The target was a DUF4442 domain-containing protein.

Target sequence: MASSNTVTLPFDQSNPNIKKYIKQLKNPILQRIFLLFKLPSALFMGVRVRSVSPQEAKVTVPYSWRSQNPFKSTYFAAQAAAAEMSTGALAMLALQGRGKISMLITHMEGSYGKKANRTATFTCSDGDKVIQAVREAIETGEGRTITMLSIGTQIDQNGNEVEVSRFKFTWSFKVKQ

Starting minibinder: MEELYRMLVDFVEKVLDEMGLDYDEYSDEEIDEQFDEIAEKVAKNAGEKAPILLFIVKILRQF

Every structure and binding outcome here was computed, and none was measured.

In round 1, according to the prediction, Leu60Asp bound the target worse than the starting sequence, which remained the working design. In the binder's third helix, Leu60 had rested against target Arg32, Ile33 and Leu36. Aspartate instead formed salt bridges with target Arg32, Arg48 and Arg66, while the binder shifted and its Asp28 lost its own salt bridges. The new ion pairs apparently could not repay the lost nonpolar packing and the rearrangement.

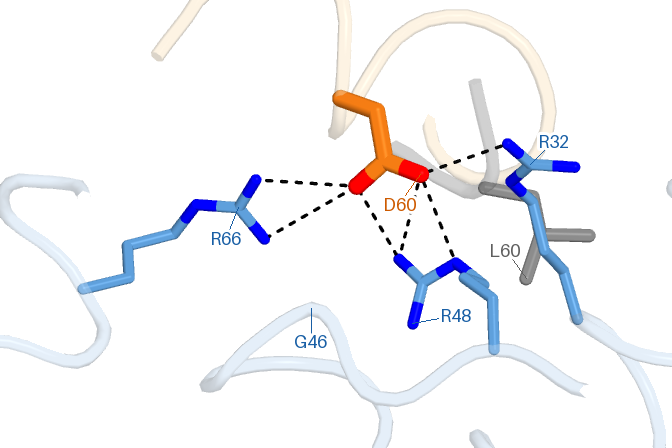
Leu60Asp, with the old binder overlaid on the new pose, the old side chain gray, the new one orange, and target Arg32, Arg48 and Arg66 blue. The close-ups each come from a single predicted structure, whose polar contacts are dashed; some don't hold up in repeat predictions, and the text doesn't count them.

In round 2, the Phe35Trp complex was predicted to be tighter, and this variant became the working design. In the binder's second helix, the larger ring kept the contact with target Ile29 and also reached Arg32. An indole suits both aliphatic and arginine side chains, which may have outweighed losing the salt bridge from binder Asp32 to target Arg32 and the packing of binder Ile56 against target Phe37.

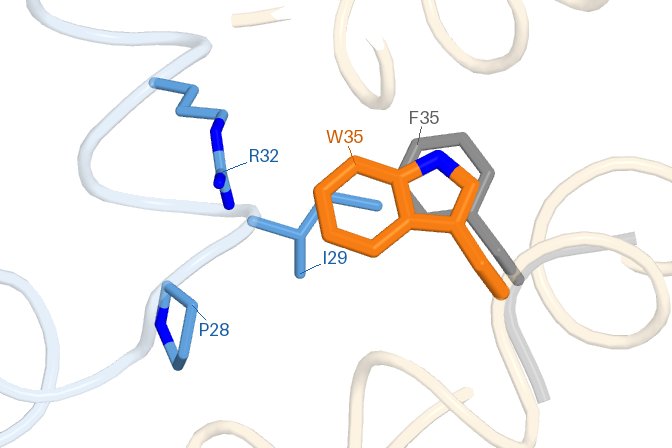
Phe35Trp with target Pro28, Ile29 and Arg32.

In round 3, Tyr23Val probably bound about as strongly as the working design, as modelled, and was not kept. The tyrosine, in the loop after the binder's first helix, had only grazed target Lys23. Valine settled against target Asn27, and binder Leu60 picked up target Leu43, without evident net benefit.

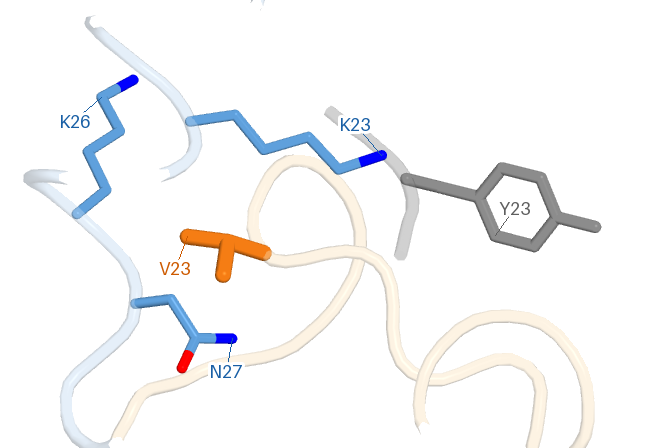
Tyr23Val, with the old binder overlaid on the new pose, beside target Lys23, Lys26 and Asn27.

In round 4, the prediction had Tyr23Glu + Tyr26Phe binding much like the working design, which stayed unchanged. Neither new loop residue held a lasting contact with the target. Binder Tyr26 had lain against target Asn27, so that contact appeared dispensable.

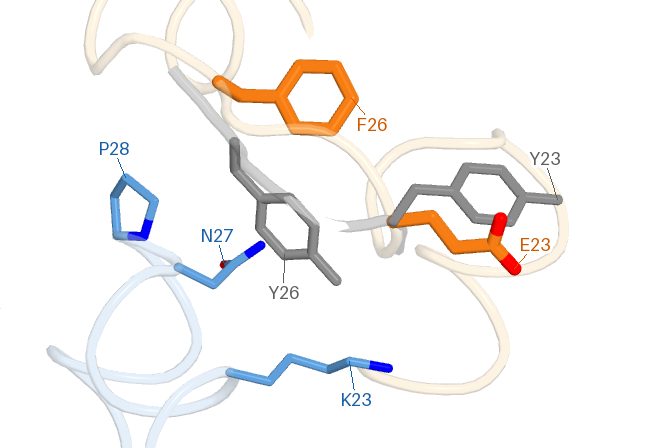
Tyr23Glu + Tyr26Phe with target Lys23, Asn27 and Pro28.

In round 5, the Tyr5Lys complex was computed to be less tight, and the substitution was dropped. From the binder's first helix, Tyr5 had spanned target Ile33, Phe34, Phe37 and Lys38, whereas lysine reached only Phe37 and Lys38. Beyond the smaller footprint, a likely cost was placing a positive charge beside the target's lysine.

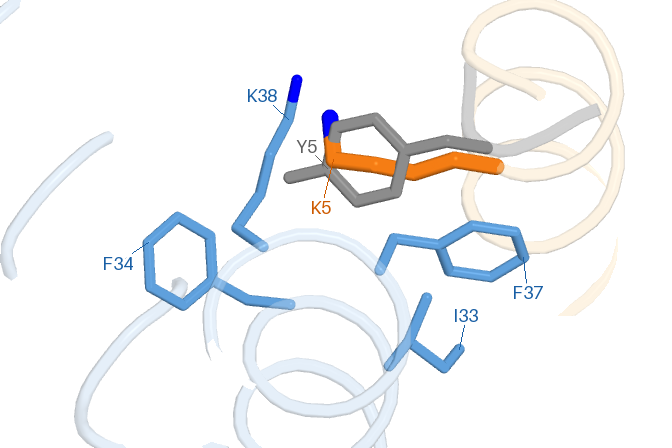
Tyr5Lys with target Ile33, Phe34, Phe37 and Lys38.

In round 6, Ile56Met was expected to bind less strongly and was set aside. Ile56, in the binder's third helix, had only skimmed target Leu36 and Phe37, while methionine made fuller contact with Phe37. The contacts did not explain the decline.

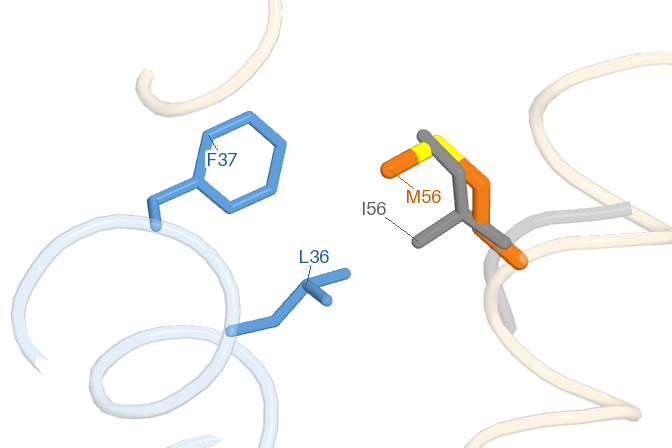
Ile56Met with target Leu36 and Phe37.

In round 7, according to the prediction, Leu16Ile bound worse than the working design and was discarded. Leucine in the binder's first helix had leaned on target Leu30, but isoleucine merely brushed target Asn27. Branching closer to the backbone may have pulled the side chain off that nonpolar surface. The salt bridge from binder Asp22 to target Lys23 also disappeared.

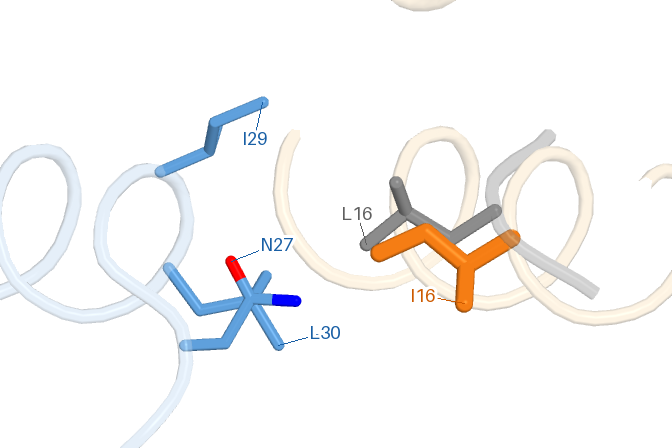
Leu16Ile with target Asn27, Ile29 and Leu30.

In round 8, the modelled Leu4Lys + Trp35Phe complex was far less tight, and neither substitution was kept. Lysine in the binder's first helix nearly lost the contact that leucine had made with target Phe37, while the return to phenylalanine gave up target Arg32. Binder Asp22 again parted from target Lys23. Undoing round 2 presumably accounted for some of the loss, and a charge beside an aromatic surface may have added to it.

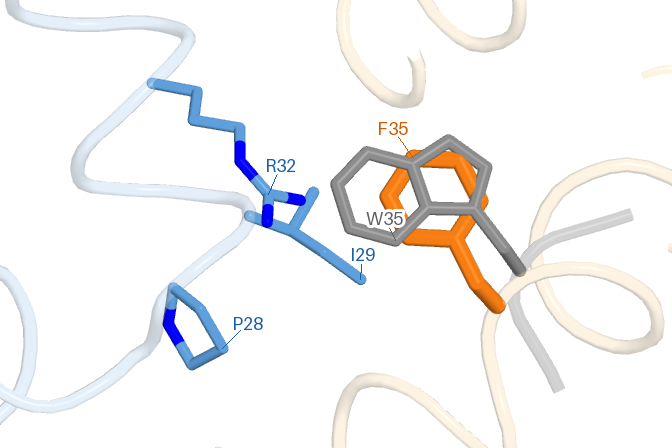
Trp35Phe with target Pro28, Ile29 and Arg32.

In round 9, Ile31Arg probably bound less strongly, going by the prediction, and was rejected. Ile31 in the binder's second helix had covered target Pro28 and Ile29. Arginine lost Ile29 and brought its charge close to target Arg32, Arg48 and Arg50, so repulsion plausibly compounded the poorer packing. The binder's Asp22 salt bridge was lost here too.

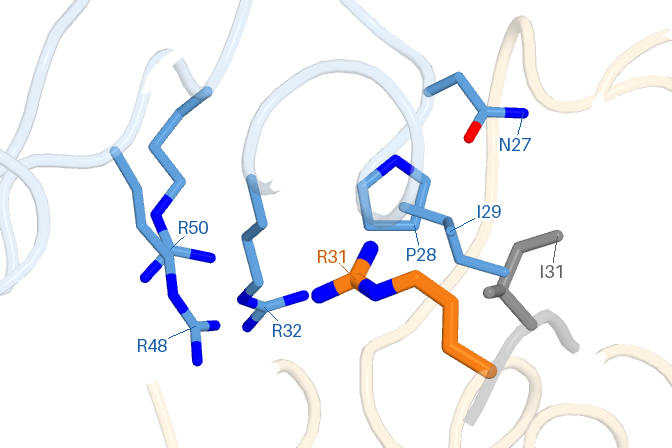
Ile31Arg with target Pro28, Ile29, Arg32, Arg48 and Arg50.

In round 10, the prediction had Tyr26Val + Asp28Glu binding better, and both substitutions entered the working design. Asp28, early in the binder's second helix, had paired only with target Arg50. The longer glutamate bridged to target Arg32, Arg48 and Arg50 and lay against Pro28. Binder Val26 only glanced off the target where tyrosine had packed, and binder Leu21 gained a backbone hydrogen bond to target Asn27. Better reach into the arginine cluster was a plausible reason, though neither substitution was tested alone.

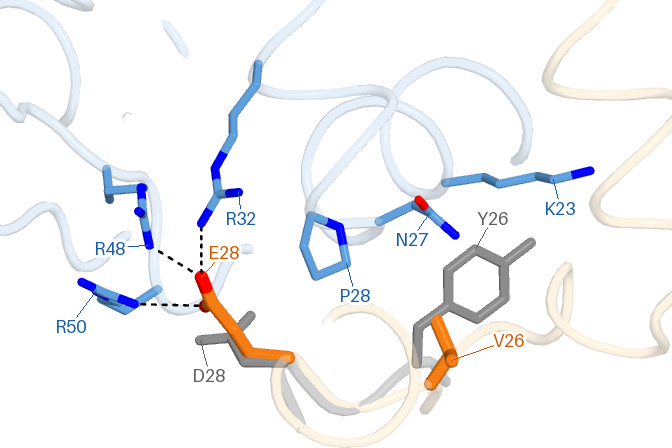
Tyr26Val + Asp28Glu with target Asn27, Pro28, Arg32, Arg48 and Arg50.

In round 11, the Leu4Ile + Tyr23Val + Asp32Gln complex was predicted to be tighter, and all three substitutions were carried forward. Binder Ile4 still met target Phe37, and binder Gln32, like the aspartate before it, hardly reached target Arg32. Where Tyr23 had made no lasting contact, binder Val23 sat against target Lys23 and formed a backbone hydrogen bond to Asn27. Binder Glu13 gained a salt bridge to target Lys23, although the binder lost its Leu16 packing and Leu21 hydrogen bond. Since Tyr23Val alone had been neutral in round 3, the gain may have depended on the accompanying or intervening changes.

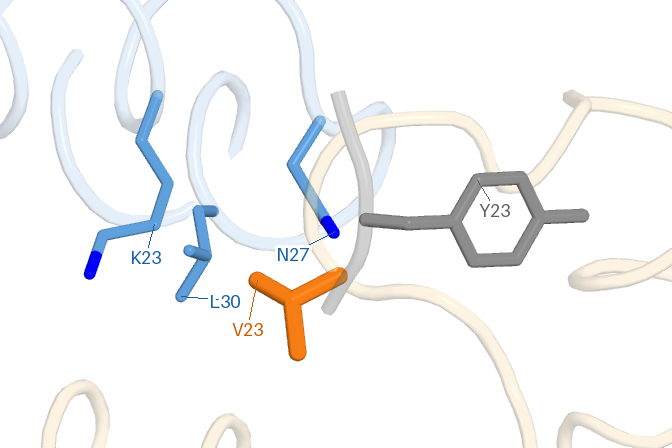
Tyr23Val with target Lys23, Asn27 and Leu30.

In round 12, according to the prediction, Glu28His bound far worse than the working design and was dropped. Histidine stayed against target Pro28 and added a hydrogen bond to the backbone of target Lys26, but the salt bridges to target Arg32 and Arg48 vanished. Contacts along the binder's first helix also rearranged. The result suggested that a negative charge facing the arginines was worth much more than the new hydrogen bond.

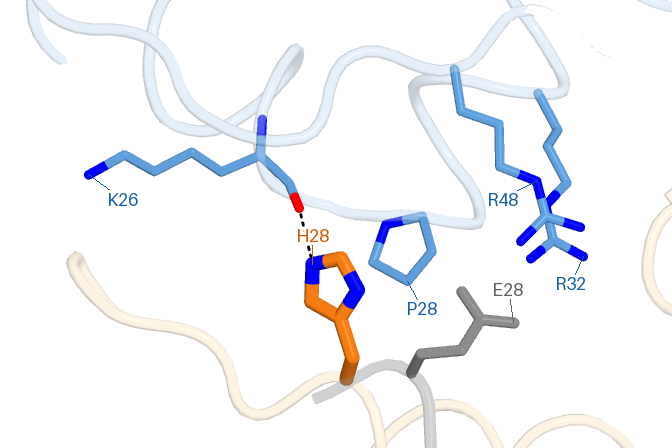
Glu28His with target Lys26, Pro28, Arg32 and Arg48.

In round 13, the computed Leu60Trp complex was far less tight, so leucine stayed. It had fitted against target Arg32, Ile33 and Leu36, with a backbone hydrogen bond to Arg32. Tryptophan lay instead over target Pro28, Ile29 and Arg32, and binder Trp35 lost its hold on that arginine. The ring seemed too bulky for the leucine's site, and new packing elsewhere did not compensate.

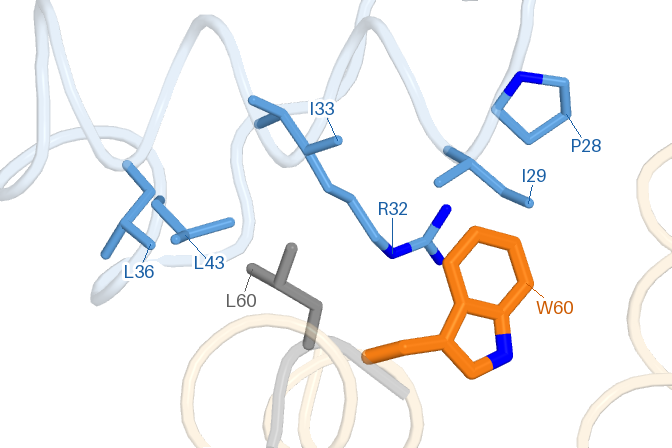
Leu60Trp with target Pro28, Ile29, Arg32, Ile33 and Leu36.

In round 14, Tyr5Trp + Glu28Trp was expected to bind less strongly and was not adopted. Binder Trp5 traded target Ile33 for Phe34 and lacked the hydrogen bond that tyrosine had made to target Gln24. Binder Trp28 covered target Pro28, Ile29 and Arg32 but could form no salt bridges, and binder Trp35 again lost Arg32. The missing acid was a reasonable suspect after round 12, although the two effects could not be separated.

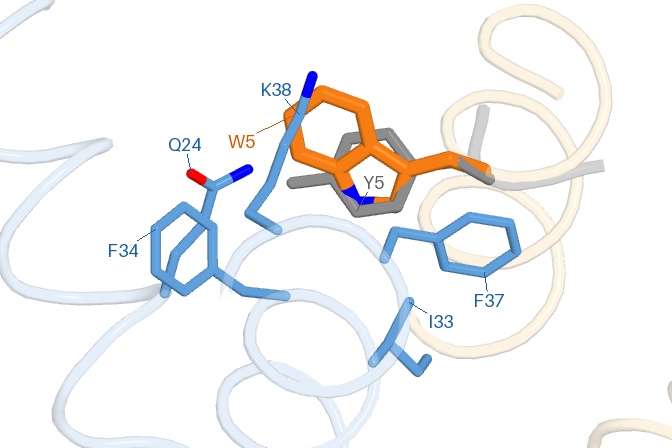
Tyr5Trp with target Gln24, Ile33, Phe34, Phe37 and Lys38.

In round 15, the prediction had Ile4Leu + Leu60Tyr binding far worse, and the working design stood. Either side chain at binder position 4 contacted target Phe37. Binder Tyr60, however, left target Ile33 and Leu36 for Ile29 and lost the backbone hydrogen bond, while binder Trp35 came away from target Arg32. The resemblance to round 13 pointed toward a poorly fitting ring, without excluding a cost from Ile4Leu.

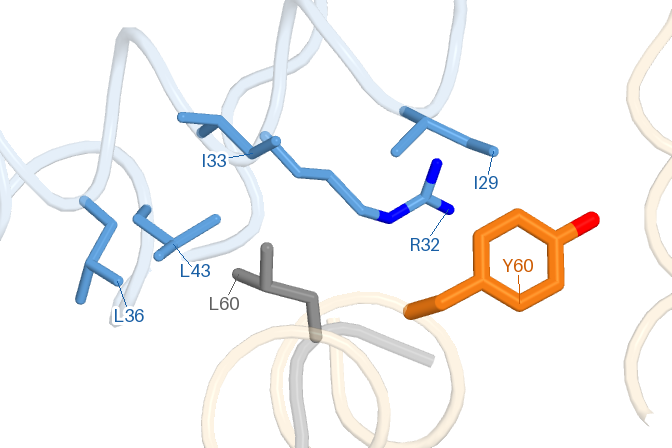
Leu60Tyr with target Ile29, Arg32, Ile33 and Leu36.

In round 16, the Val12Ile + Ile56Phe complex was modelled as less tight, and the pair was discarded. In the binder's first helix, Ile12 added target Ile33 to valine's contacts with Ile29 and Leu30, and binder Phe56 closed onto target Leu36 and Phe37. Meanwhile binder Glu25 lost its salt bridge to target Lys26, and binder Trp35 lost target Arg32. The extra bulk may have disturbed more useful contacts than it created.

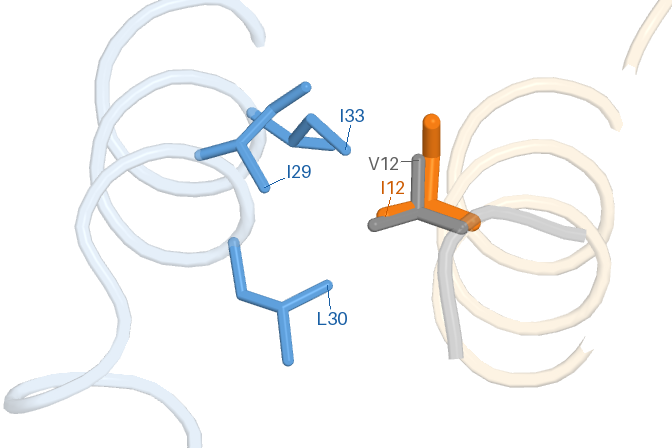
Val12Ile with target Ile29, Leu30 and Ile33.

In round 17, Leu8Phe + Leu16Met + Phe63Met probably bound less strongly, as computed, and was not kept. Binder Phe8 retained leucine's contacts with target Ile33 and Phe37, and binder Met16 met target Asn27. At the binder's C-terminus, Met63 kept target Leu43 but lost Phe44 and Arg66, both natural partners for an aromatic ring. Binder Val12 also lost target Ile29. These losses may have mattered, but no single substitution could be blamed.

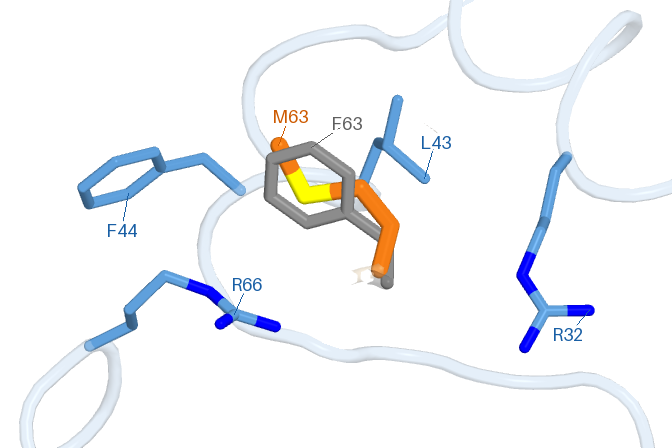
Phe63Met with target Arg32, Leu43, Phe44 and Arg66.

In round 18, according to the prediction, Tyr5Gln bound about as well as the working design, which kept its tyrosine. Glutamine held on to target Phe37 but gave up Gln24, Ile33 and Lys38, while binder Val9 gained target Leu30. The ring therefore seemed replaceable, and the decline in round 5, on an earlier working design, more likely reflected lysine's charge.

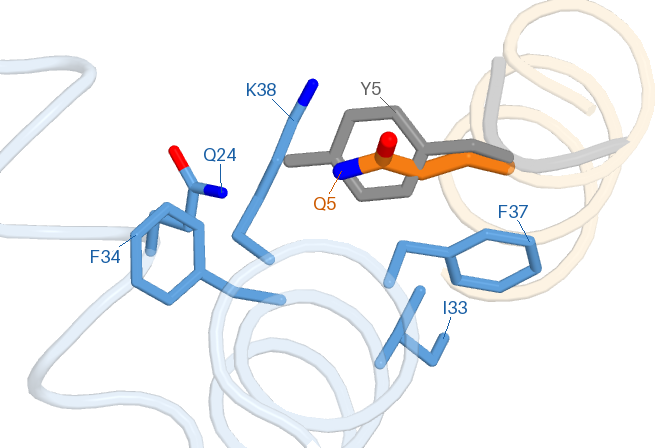
Tyr5Gln with target Gln24, Ile33, Phe37 and Lys38.

The best design was the one from round 11, carrying Leu4Ile + Tyr23Val + Tyr26Val + Asp28Glu + Asp32Gln + Phe35Trp. It was predicted to bind far better than the starting minibinder, and its interface was modelled with confidence.

Final minibinder: MEEIYRMLVDFVEKVLDEMGLDVDEVSEEEIQEQWDEIAEKVAKNAGEKAPILLFIVKILRQF

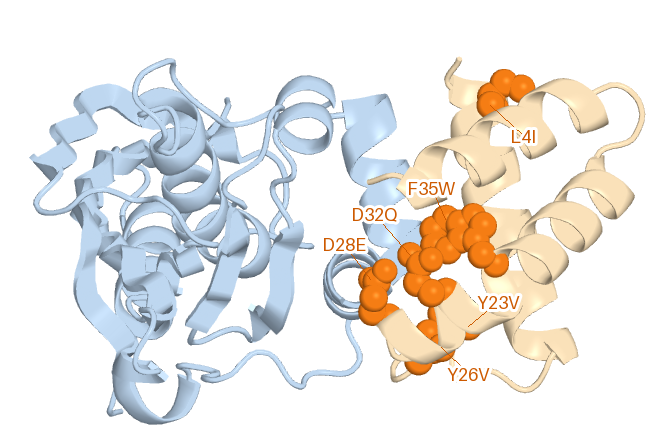
The whole final complex, with the target pale blue, the binder pale orange and the side chains that differ from the start as orange spheres.

Overall, the predictions favored a closely fitted nonpolar face against the target's helical stretch from Pro28 to Phe37, bordered by acidic residues. On the binder, that meant aliphatic side chains at positions 4, 8, 12 and 31, tryptophan at 35 against target Ile29 and Arg32, and leucine at 60 against target Arg32, Ile33 and Leu36. Glutamate was favored at binder position 28, facing the target's arginines, while binder Glu2, Glu13 and Glu25 paired with target lysines. Leucine was preferred to isoleucine at binder position 16. Support for binder Val23 and Phe63 came only from combined substitutions, and position 5 accepted either tyrosine or glutamine.

The predictions disfavored positive charge near the target's basic residues, as at binder positions 5 and 31, along with removal of the acid at 28 and an acid or a large ring at 60. Variants with methionine or phenylalanine at binder position 56 also fared worse despite added packing. Every variant that separated binder Trp35 from target Arg32 was predicted to bind more weakly, whatever contacts it gained.